Our target is a bacterial protein containing a ChsH2 C-terminal OB-fold domain. The site we are looking at is largely hydrophobic, a stretch of beta strands bordered by loops and helices, and the binder is a nanobody. Nothing here is measured at the bench: the structures and the effects on binding are all a model's predictions.

Here is the target: MDNQKLIEMLPPVTDANRAFWEGTLAGELRLQYGDSGRPRYPESPVDPVTLGEDFTWRAASGRATLWSWIVMHQKYFPAFADEIPYLVAFVQLEEGPYLMTTLVDPPEHLECGMPLEVVFERVGEDRAIPKFKVVPA

And here is the starting nanobody: QVQLVESGGGLVRTGGSLRLSCAASGSISGLSLYKWYRQAPGLQREWIATIIPDDRAIYASSVEGRFTGSRENEETVYLYLNNLEPEDTAVYYCEVDLFLLFVSYWGQGTQVTVSS

The two are predicted to dock like this:
């Protein structure tokens, strides 16, 4: 992954998202919780359920399940332009949210329902990227 | 910065159909995952569909078999609402999540009203 290209593509760190990015440096995938009590990923200025603007952040377990995946042969994502083909994984966090991510060192054979855990890959000095790996049996 | 605009809502009789659209401003670099939600008056917002990059979709049980999501490209998706009932009256919202950017964008919503 081209870290310089990814840094250029990432949103700036703001007061609204600082807790998420600080979490990635601390090895935590933090989820945003508003008045609905439902976890959200990524952050939003309002709770999509209640439209409230008050939020707290809580660390997720870091566990997920593999829902599906795509092997990408095109240069659609600049940070992976020199690493095609690359894997795009759709995972469901234990806390509920679905997200689009990638797998680190995936096994040759993938199956829906495989248990995953979050791993963090440092990019620059102030952020890490949450990615997932298959949990060994 | 991406802006989403939903359209296609309106007033329709019970048993009728509508097509909702969600269009993103500008080009999206990389892959996108679109979600549809709705919020009826006095109720919490409900997830109803997720449209993944390869044009497959996941539906909530409340709409499965009646609603169909599809993707035109990374910037435009649709939600086909069929066999509408008064209980489907809600504001319908789309959300887009962008691959590895840890950011999502929401539209302002489009009103669907189903009369008996």
């Amino acid at each position: 992954m081209d870290n310089q290209k990814l840094i250029e593509m990432l949103p700036p760190v703001t007061d609204a998202n600082r807790a998420f990015w600080e979490g990635t440096l601390a090895g935590e995938l933090r989820l945003q919780y508003g008045d609905s009590g439902r976890p959200r990923y990524p952050e939003s200025p309002v709770d999509p359920v209640t439209l409230g603007e008050d939020f707290t952040w809580r660390a997720a377990s870091g566990r997920a399940t593999l829902w599906s995946w795509i092997v990408m042969h095109q240069k659609y994502f600049p940070a992976f332009a020199d690493e095609i083909p690359y894997l795009v994984a759709f995972v469901q966090l234990e806390e509920g949210p679905y997200l689009m991510t990638t797998l680190v060192d995936p096994p040759e054979h993938l199956e829906c329902g495989m248990p995953l855990e979050v791993v963090f890959e440092r990019v620059g000095e102030d952020r890490a990227i949450p990615k997932f790996k298959v949990v060994p049996a | 910065q991406v802006q989403l605009v939903e359209s296609g809502g309106g007033l329709v009789r019970t048993g009728g159909s509508l097509r909702l659209s969600c269009a993103a401003s500008g080009s999206i670099s990389g892959l996108s995952l679109y979600k549809w939600y709705r919020q009826a008056p006095g109720l919490q917002r409900e997830w109803i569909a997720t449209i993944i990059p390869d044009d497959r979709a996941i539906y909530a049980s409340s709409v499965e078999g009646r609603f169909t999501g599809s993707r035109e490209n990374e910037e435009t998706v649709y939600l086909y609402l069929n066999n509408l009932e008064p209980e489907d009256t809600a504001v319908y919202y789309c959300e887009v999540d962008l691959f590895l950017l840890f950011v999502s964008y929401w539209g302002q919503g489009t009103q669907v009203t189903v009369s008996s």

Residues are numbered sequentially along each chain, so these are not standard antibody numbers. At the outset, the binder's CDR3 lays a run of greasy side chains, F99 through F102, against the target, while CDR1 and CDR2 sit around target W67, I70, M72 and F90. A script picks the replacements, and we compare each mutant with the parent sequence, meaning the best design up to that point.

We begin in CDR2 with R56->Y. The arginine only grazes target S68 and W69. Predicted binding is essentially unchanged, so we keep the parent sequence. The tyrosine just brushes target S68, and presumably neither side chain is engaged enough for the swap to matter.

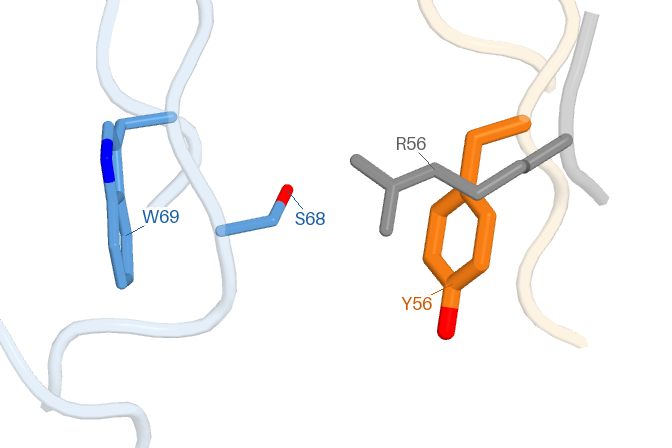
R56->Y beside target S68 and W69, with the old side chain in gray, the new one in orange and the target's residues in blue. Each close-up shows one of several predicted models, with close polar atoms joined by dashes; the text goes by what most predictions agree on, which may be fewer bonds.

Now take F99->L in CDR3. This phenylalanine nestles among target F77, F80, V88, M100 and T101. The replacement is predicted to impair binding. Leucine still reaches target F77, V88 and M100 but lets go of F80 and T101, which suggests that a smaller hydrophobic side chain leaves this pocket underfilled.

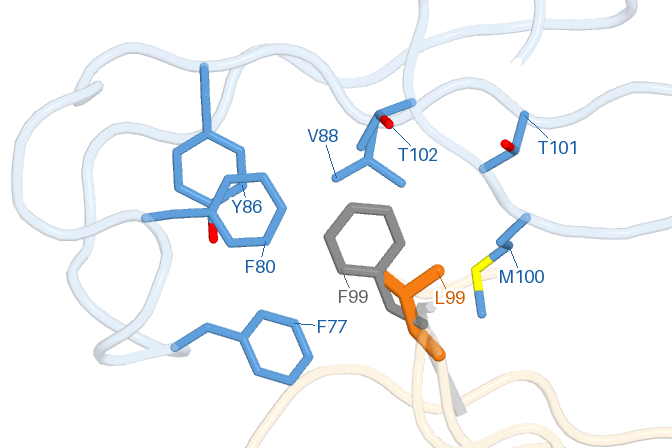
F99->L among target F77, F80, V88, M100 and T101.

Further along the loop comes F102->M, where the ring lies against target F20, W21, Y41, I129 and P130. The calculation has no real preference, and the parent sequence stays. Methionine keeps all those partners except I129. Its flexible, polarizable side chain may be a fair substitute for a ring among aromatic neighbors.

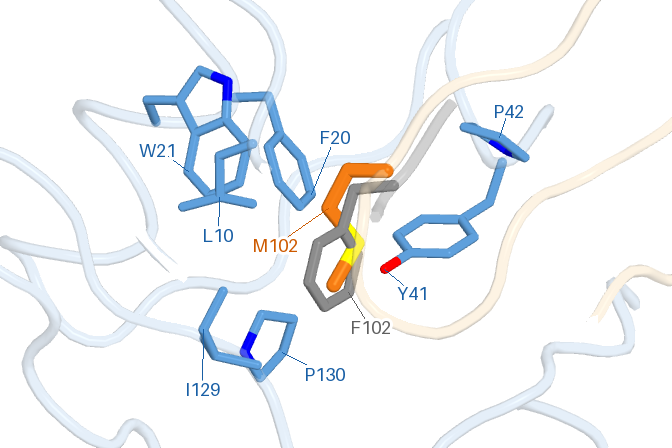
F102->M with target F20, W21, Y41, I129 and P130.

The next mutant is I58->F + L98->F. In CDR2, I58 rests on target W67, while L98 in CDR3 has only glancing contact with target M100. The result is a predicted gain, and this becomes the parent sequence. Each phenylalanine keeps its predecessor's contact. Elsewhere, binder L100 gains a backbone-to-backbone hydrogen bond with target M100, and binder L31 and P53 reach target Y86 and I70 respectively, though binder G30 loses its backbone bond to target Y76. Aromatic packing on the tryptophan could help, as could a better seated CDR3, but we cannot credit either replacement alone.

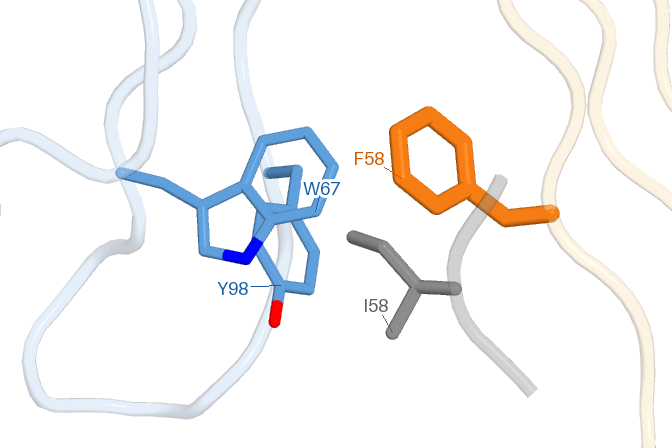
I58->F near target W67 and Y98.

On this new background, we meet F99->L again. The ring now contacts target F77, F80, Y86, V88, M100, T101 and T102. The mutant is less likely to bind, by the model. Leucine falls short of target F80, Y86 and T102, and seeing a loss on both backgrounds strengthens the inference that this pocket needs filling.

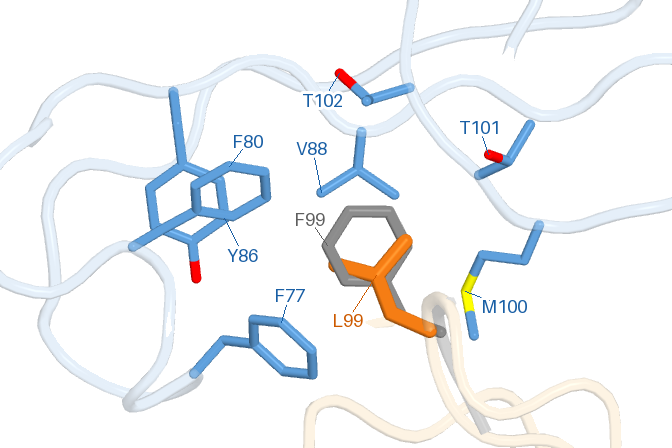
F99->L surrounded by target F77, F80, Y86, V88 and T102.

Consider L101->W + F102->M. Binder L101 leans on target M9 and L10, and binder F102 sits in its pocket by target F20, W21 and Y41. This pair is disfavored by the calculation. The tryptophan adds packing on target P11 and a hydrogen bond to the backbone of M9, but the methionine lacks the ring's contacts with target T101 and I129, and binder L100 comes away from target F77. Since methionine alone is tolerated on the earlier background, we may suspect the bulky tryptophan, although it is not tested separately.

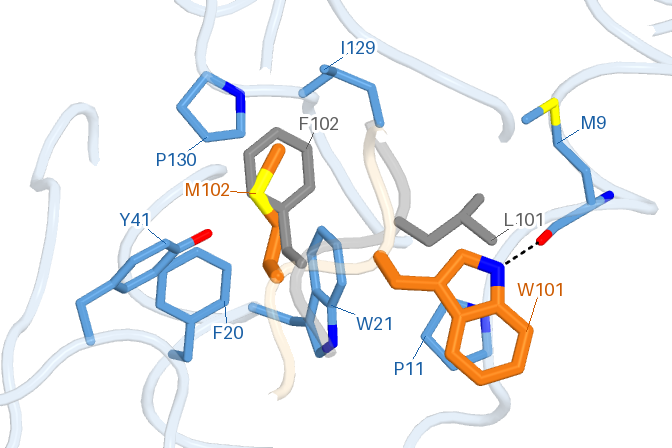
L101->W + F102->M with target M9, P11, F20, W21 and Y41.

What about F99->W? The phenylalanine, remember, occupies the pocket lined by target F77, F80, Y86 and V88. The larger ring is predicted to destabilize the complex. It keeps most of the packing and even hydrogen-bonds to the backbone of target T101. However, contact with target T102 goes, along with the backbone bond between binder L100 and target M100. The extra bulk probably nudges the neighboring backbone out of position.

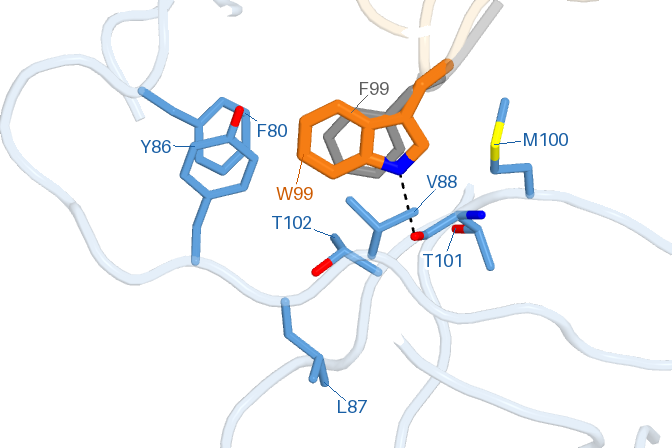
F99->W among target F80, Y86, V88, M100 and T101.

That neighbor is the subject of L100->F. Besides making its backbone bond, the binder's leucine touches target F77, F80 and T101. Here we get a large predicted loss. The phenylalanine keeps target F80 but otherwise lies against L6, T102, I129 and K131, and the bond to target M100 is gone. It looks as though the ring cannot fit where leucine sits, and shifts the loop as it finds room elsewhere.

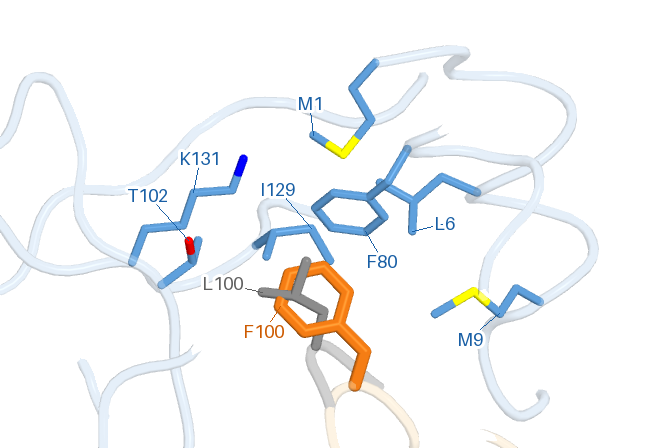
L100->F with target L6, F80, T102, I129 and K131.

Next is L31->Y + F102->Y. In CDR1, L31 contacts target M72, Y76, F77 and Y86, while binder F102 faces the cluster around target F20 and W21. By the model, binding becomes less likely. Binder Y31 trades target F77 and Y86 for V88. Binder Y102 stays in the pocket and forms hydrogen bonds, including ones to target T101 and the backbone of P130. Burying a hydroxyl means stripping away its water, a cost those bonds may not repay, but the CDR1 replacement could equally be responsible.

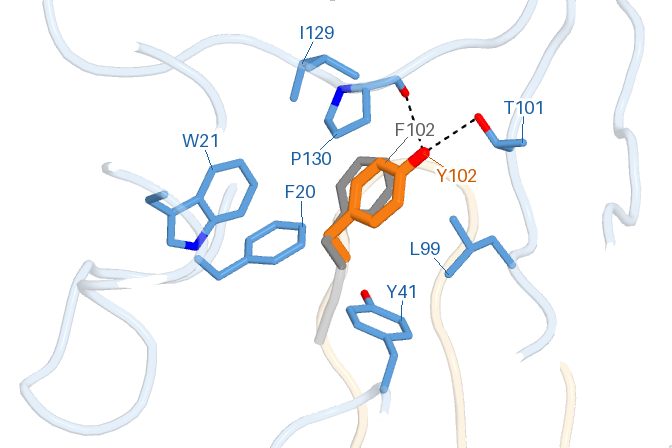
F102->Y among target F20, W21, Y41, T101 and P130.

With L101->V + F102->I, we put beta-branched side chains in place of the leucine on target M9 and L10 and the ring by target F20, W21 and Y41. The calculation disfavors this mutant. Valine retains the leucine's partners, but isoleucine misses target T101 and I129. Binder F99 also loses target F80, and binder L100 loses its backbone bond. Branching so near the main chain may disturb the loop, though we cannot say at which position.

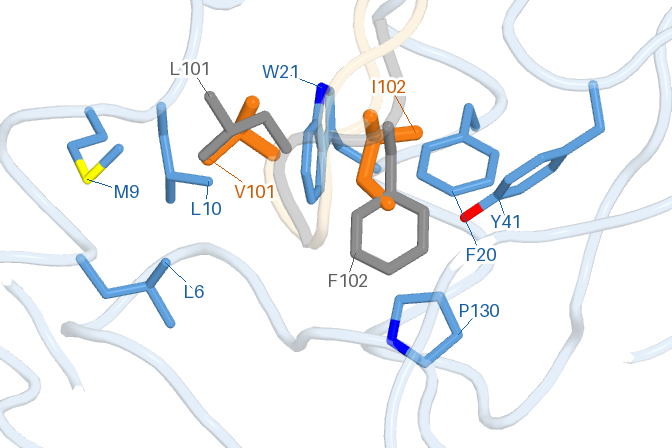
L101->V + F102->I with target M9, L10, F20, W21 and Y41.

Now we have S32->M + F99->K. The CDR1 serine lightly touches target M100, and the phenylalanine is enclosed by target F77, F80, V88 and their neighbors. The pair is predicted to impair binding severely. The model cannot settle on a reliable placement for the nanobody, so there are no new contacts to read. A charge in that hydrophobic pocket is the likeliest cause, although the methionine may contribute.

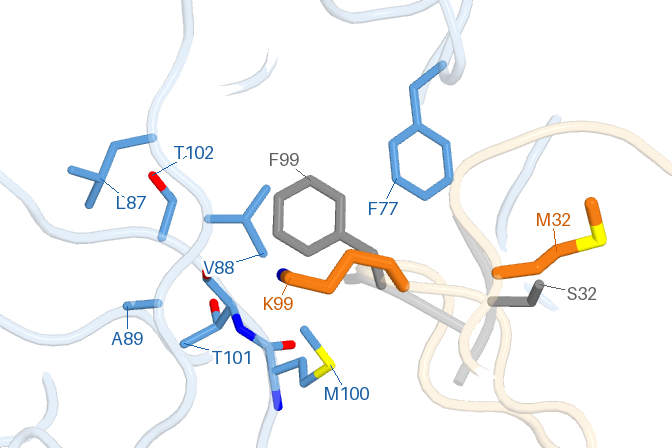
S32->M + F99->K with target F77, V88, M100 and T101.

Let's return to CDR2 for P53->Y. The proline tucks against target I70, F90 and M100. This comes out as a predicted loss. Tyrosine keeps target I70 and finds M72, but leaves F90 and M100. Nearby, binder I52 and D54 lose their packing, and binder R56 loses a hydrogen bond to the backbone of target W69. The ring seems too large for the loop to stay seated.

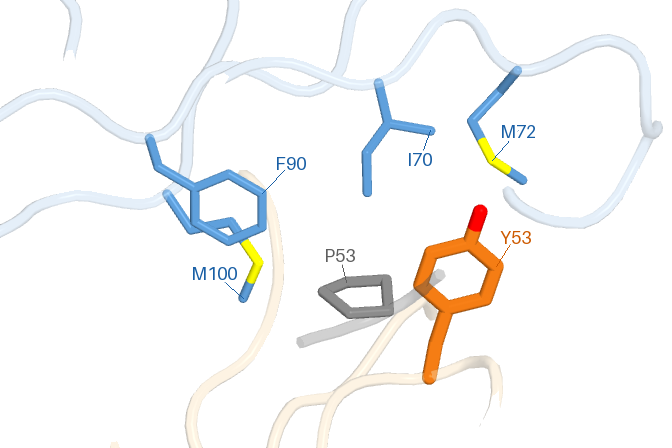
P53->Y beside target I70, M72, F90 and M100.

In I52->Y + P53->V, that same proline changes together with the isoleucine next door, which rests on target F90. The prediction is about level, and the parent sequence stands. Tyrosine maintains the F90 contact, valine only skims target I70 and M100, and binder F58 slips off target W67. These thinner contacts don't explain the even result. A compact valine may be tolerable, or the replacements may offset each other.

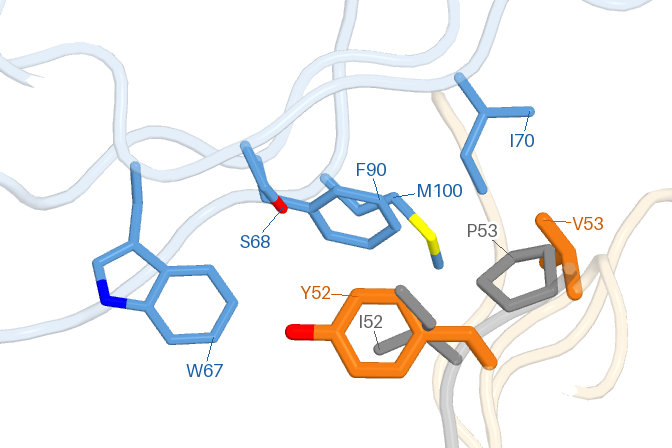
I52->Y + P53->V with target W67, I70, F90 and M100.

Then comes P53->E, again at the spot facing target I70, F90 and M100. Glutamate is predicted to destabilize the complex. It leaves that patch and makes only faint contact with target Y76, while binder D54 loses target I70. A carboxylate is plausibly a poor match for such a nonpolar surface.

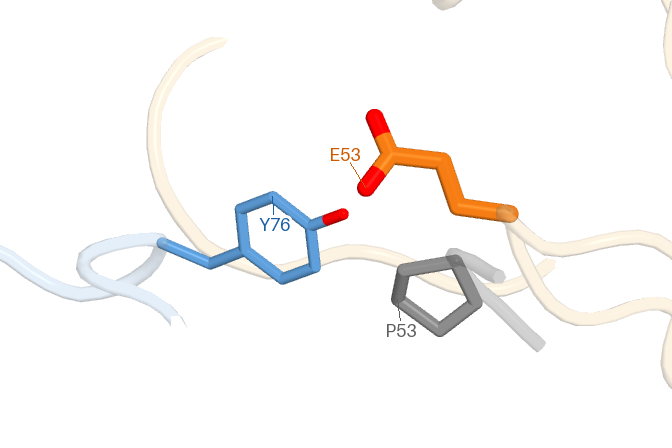
P53->E near target Y76, with the old binder laid onto the new pose.

Over in CDR1, we have G30->P. The glycine makes only marginal contact with target M9, Y76 and F77. The calculation favors the replacement, and we carry it into the parent sequence. Proline now packs against the rings of target Y76 and F77. It offers a nonpolar surface that glycine lacks, and it may also stiffen the loop in a suitable shape.

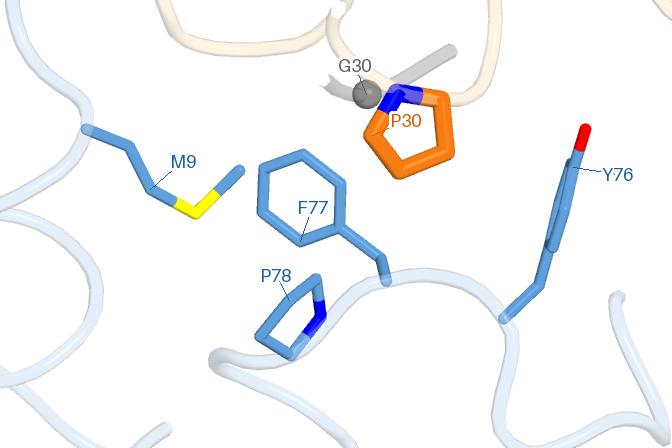
G30->P with target M9, Y76, F77 and P78.

D97->P brings proline into CDR3, replacing an aspartate that scarcely reaches target P42 and M100. This mutant is far less likely to bind, by the model, and no dependable bound arrangement emerges. The aspartate's sparse contacts cannot account for that. Proline restricts the backbone and removes its amide hydrogen, so perhaps it distorts the loop that presents binder residues 99 to 102.

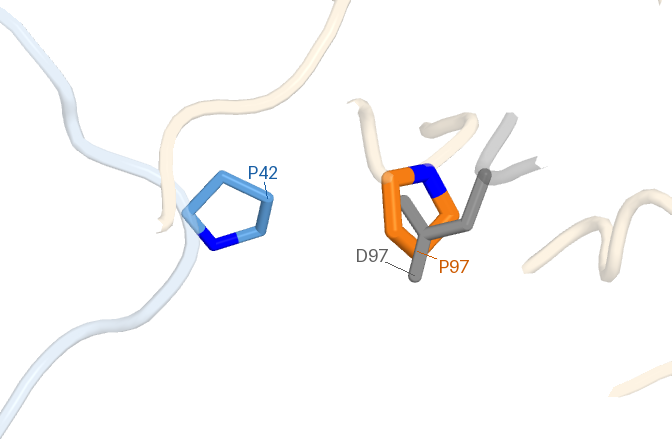
D97->P near target P42, with the mutant laid onto the earlier design's pose.

Now look at I52->L, which swaps the isoleucine lying on target F90 for its isomer. It is predicted to improve binding, and it joins the parent sequence. Leucine touches both target F90 and W67, and out in the framework, binder Q44 gains a hydrogen bond to target R38. Moving the branch point outward probably lets the side chain bridge those aromatic rings.

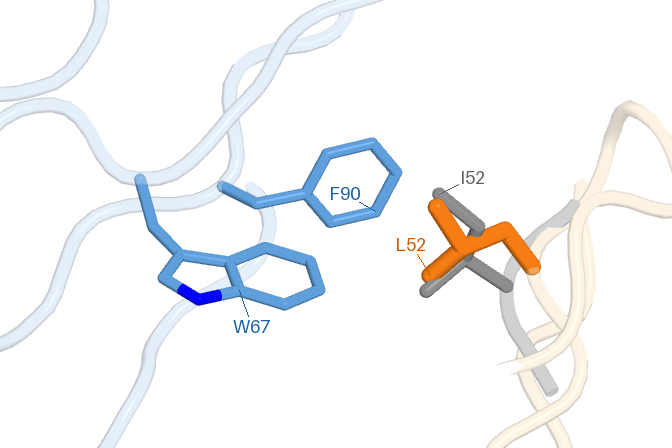
I52->L beside target W67 and F90.

With that leucine in place, we try P53->W, where the proline still meets target I70, F90 and M100. The calculation strongly disfavors it. Tryptophan contacts target I70, V88 and M100 but gives up F90. Binder L52 also loses target W67, binder D54 loses target I70, and the bond from binder Q44 to target R38 disappears. As with tyrosine, a big ring appears to pry its neighbors away.

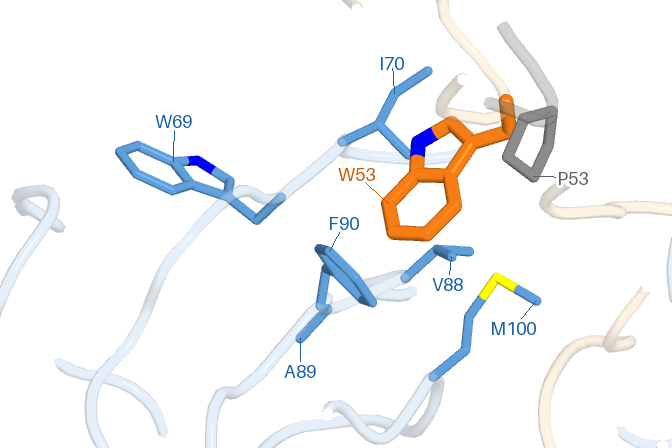
P53->W among target I70, V88, F90 and M100.

So the best design overall carries G30->P + I52->L + I58->F + L98->F. The model finds it far more likely to bind than the starting nanobody, and is confident in its predicted interface.

Here is its sequence: QVQLVESGGGLVRTGGSLRLSCAASGSISPLSLYKWYRQAPGLQREWIATILPDDRAFYASSVEGRFTGSRENEETVYLYLNNLEPEDTAVYYCEVDFFLLFVSYWGQGTQVTVSS

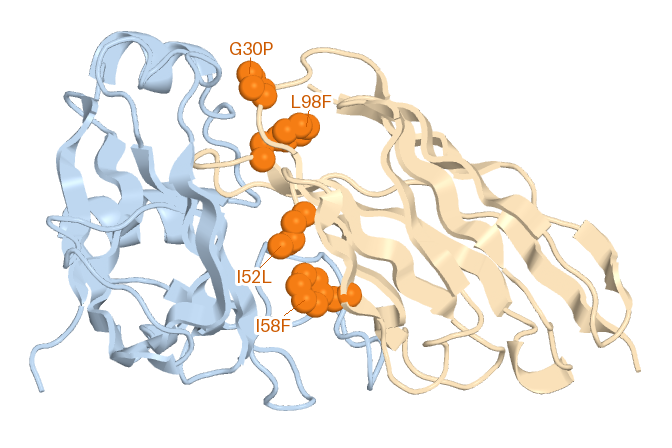
The whole final complex, with the target in pale blue, the binder in pale orange and the side chains that differ from the start as orange spheres.

What, then, does this target want from a binder? The predictions favor a hydrophobic CDR3 with closely fitted side chains. At binder position 99 they prefer phenylalanine over both the smaller leucine and the larger tryptophan. At binder position 100 they prefer leucine, with its backbone bonded to target M100. Leucine suits binder position 101, against target M9 and L10, and phenylalanine suits 102, against target F20, W21 and Y41, although methionine is tolerated there on the starting background.

Around that core, the calculation favors modest additions of packing on the target's aromatic residues: proline at binder position 30 against target Y76 and F77, and leucine at 52 across target W67 and F90. Phenylalanines at binder positions 58 and 98 are favored as a pair. Binder position 53 does best with something compact and nonpolar, such as its original proline.

The predictions steer us away from large rings at binder positions 53 and 100, from charges facing the hydrophobic patches, and from proline at 97. They also caution against judging a mutant by its new hydrogen bonds, since several gain them and still lose predicted binding. On this surface, the model tends to favor a side chain that fits while leaving the CDR3 core seated.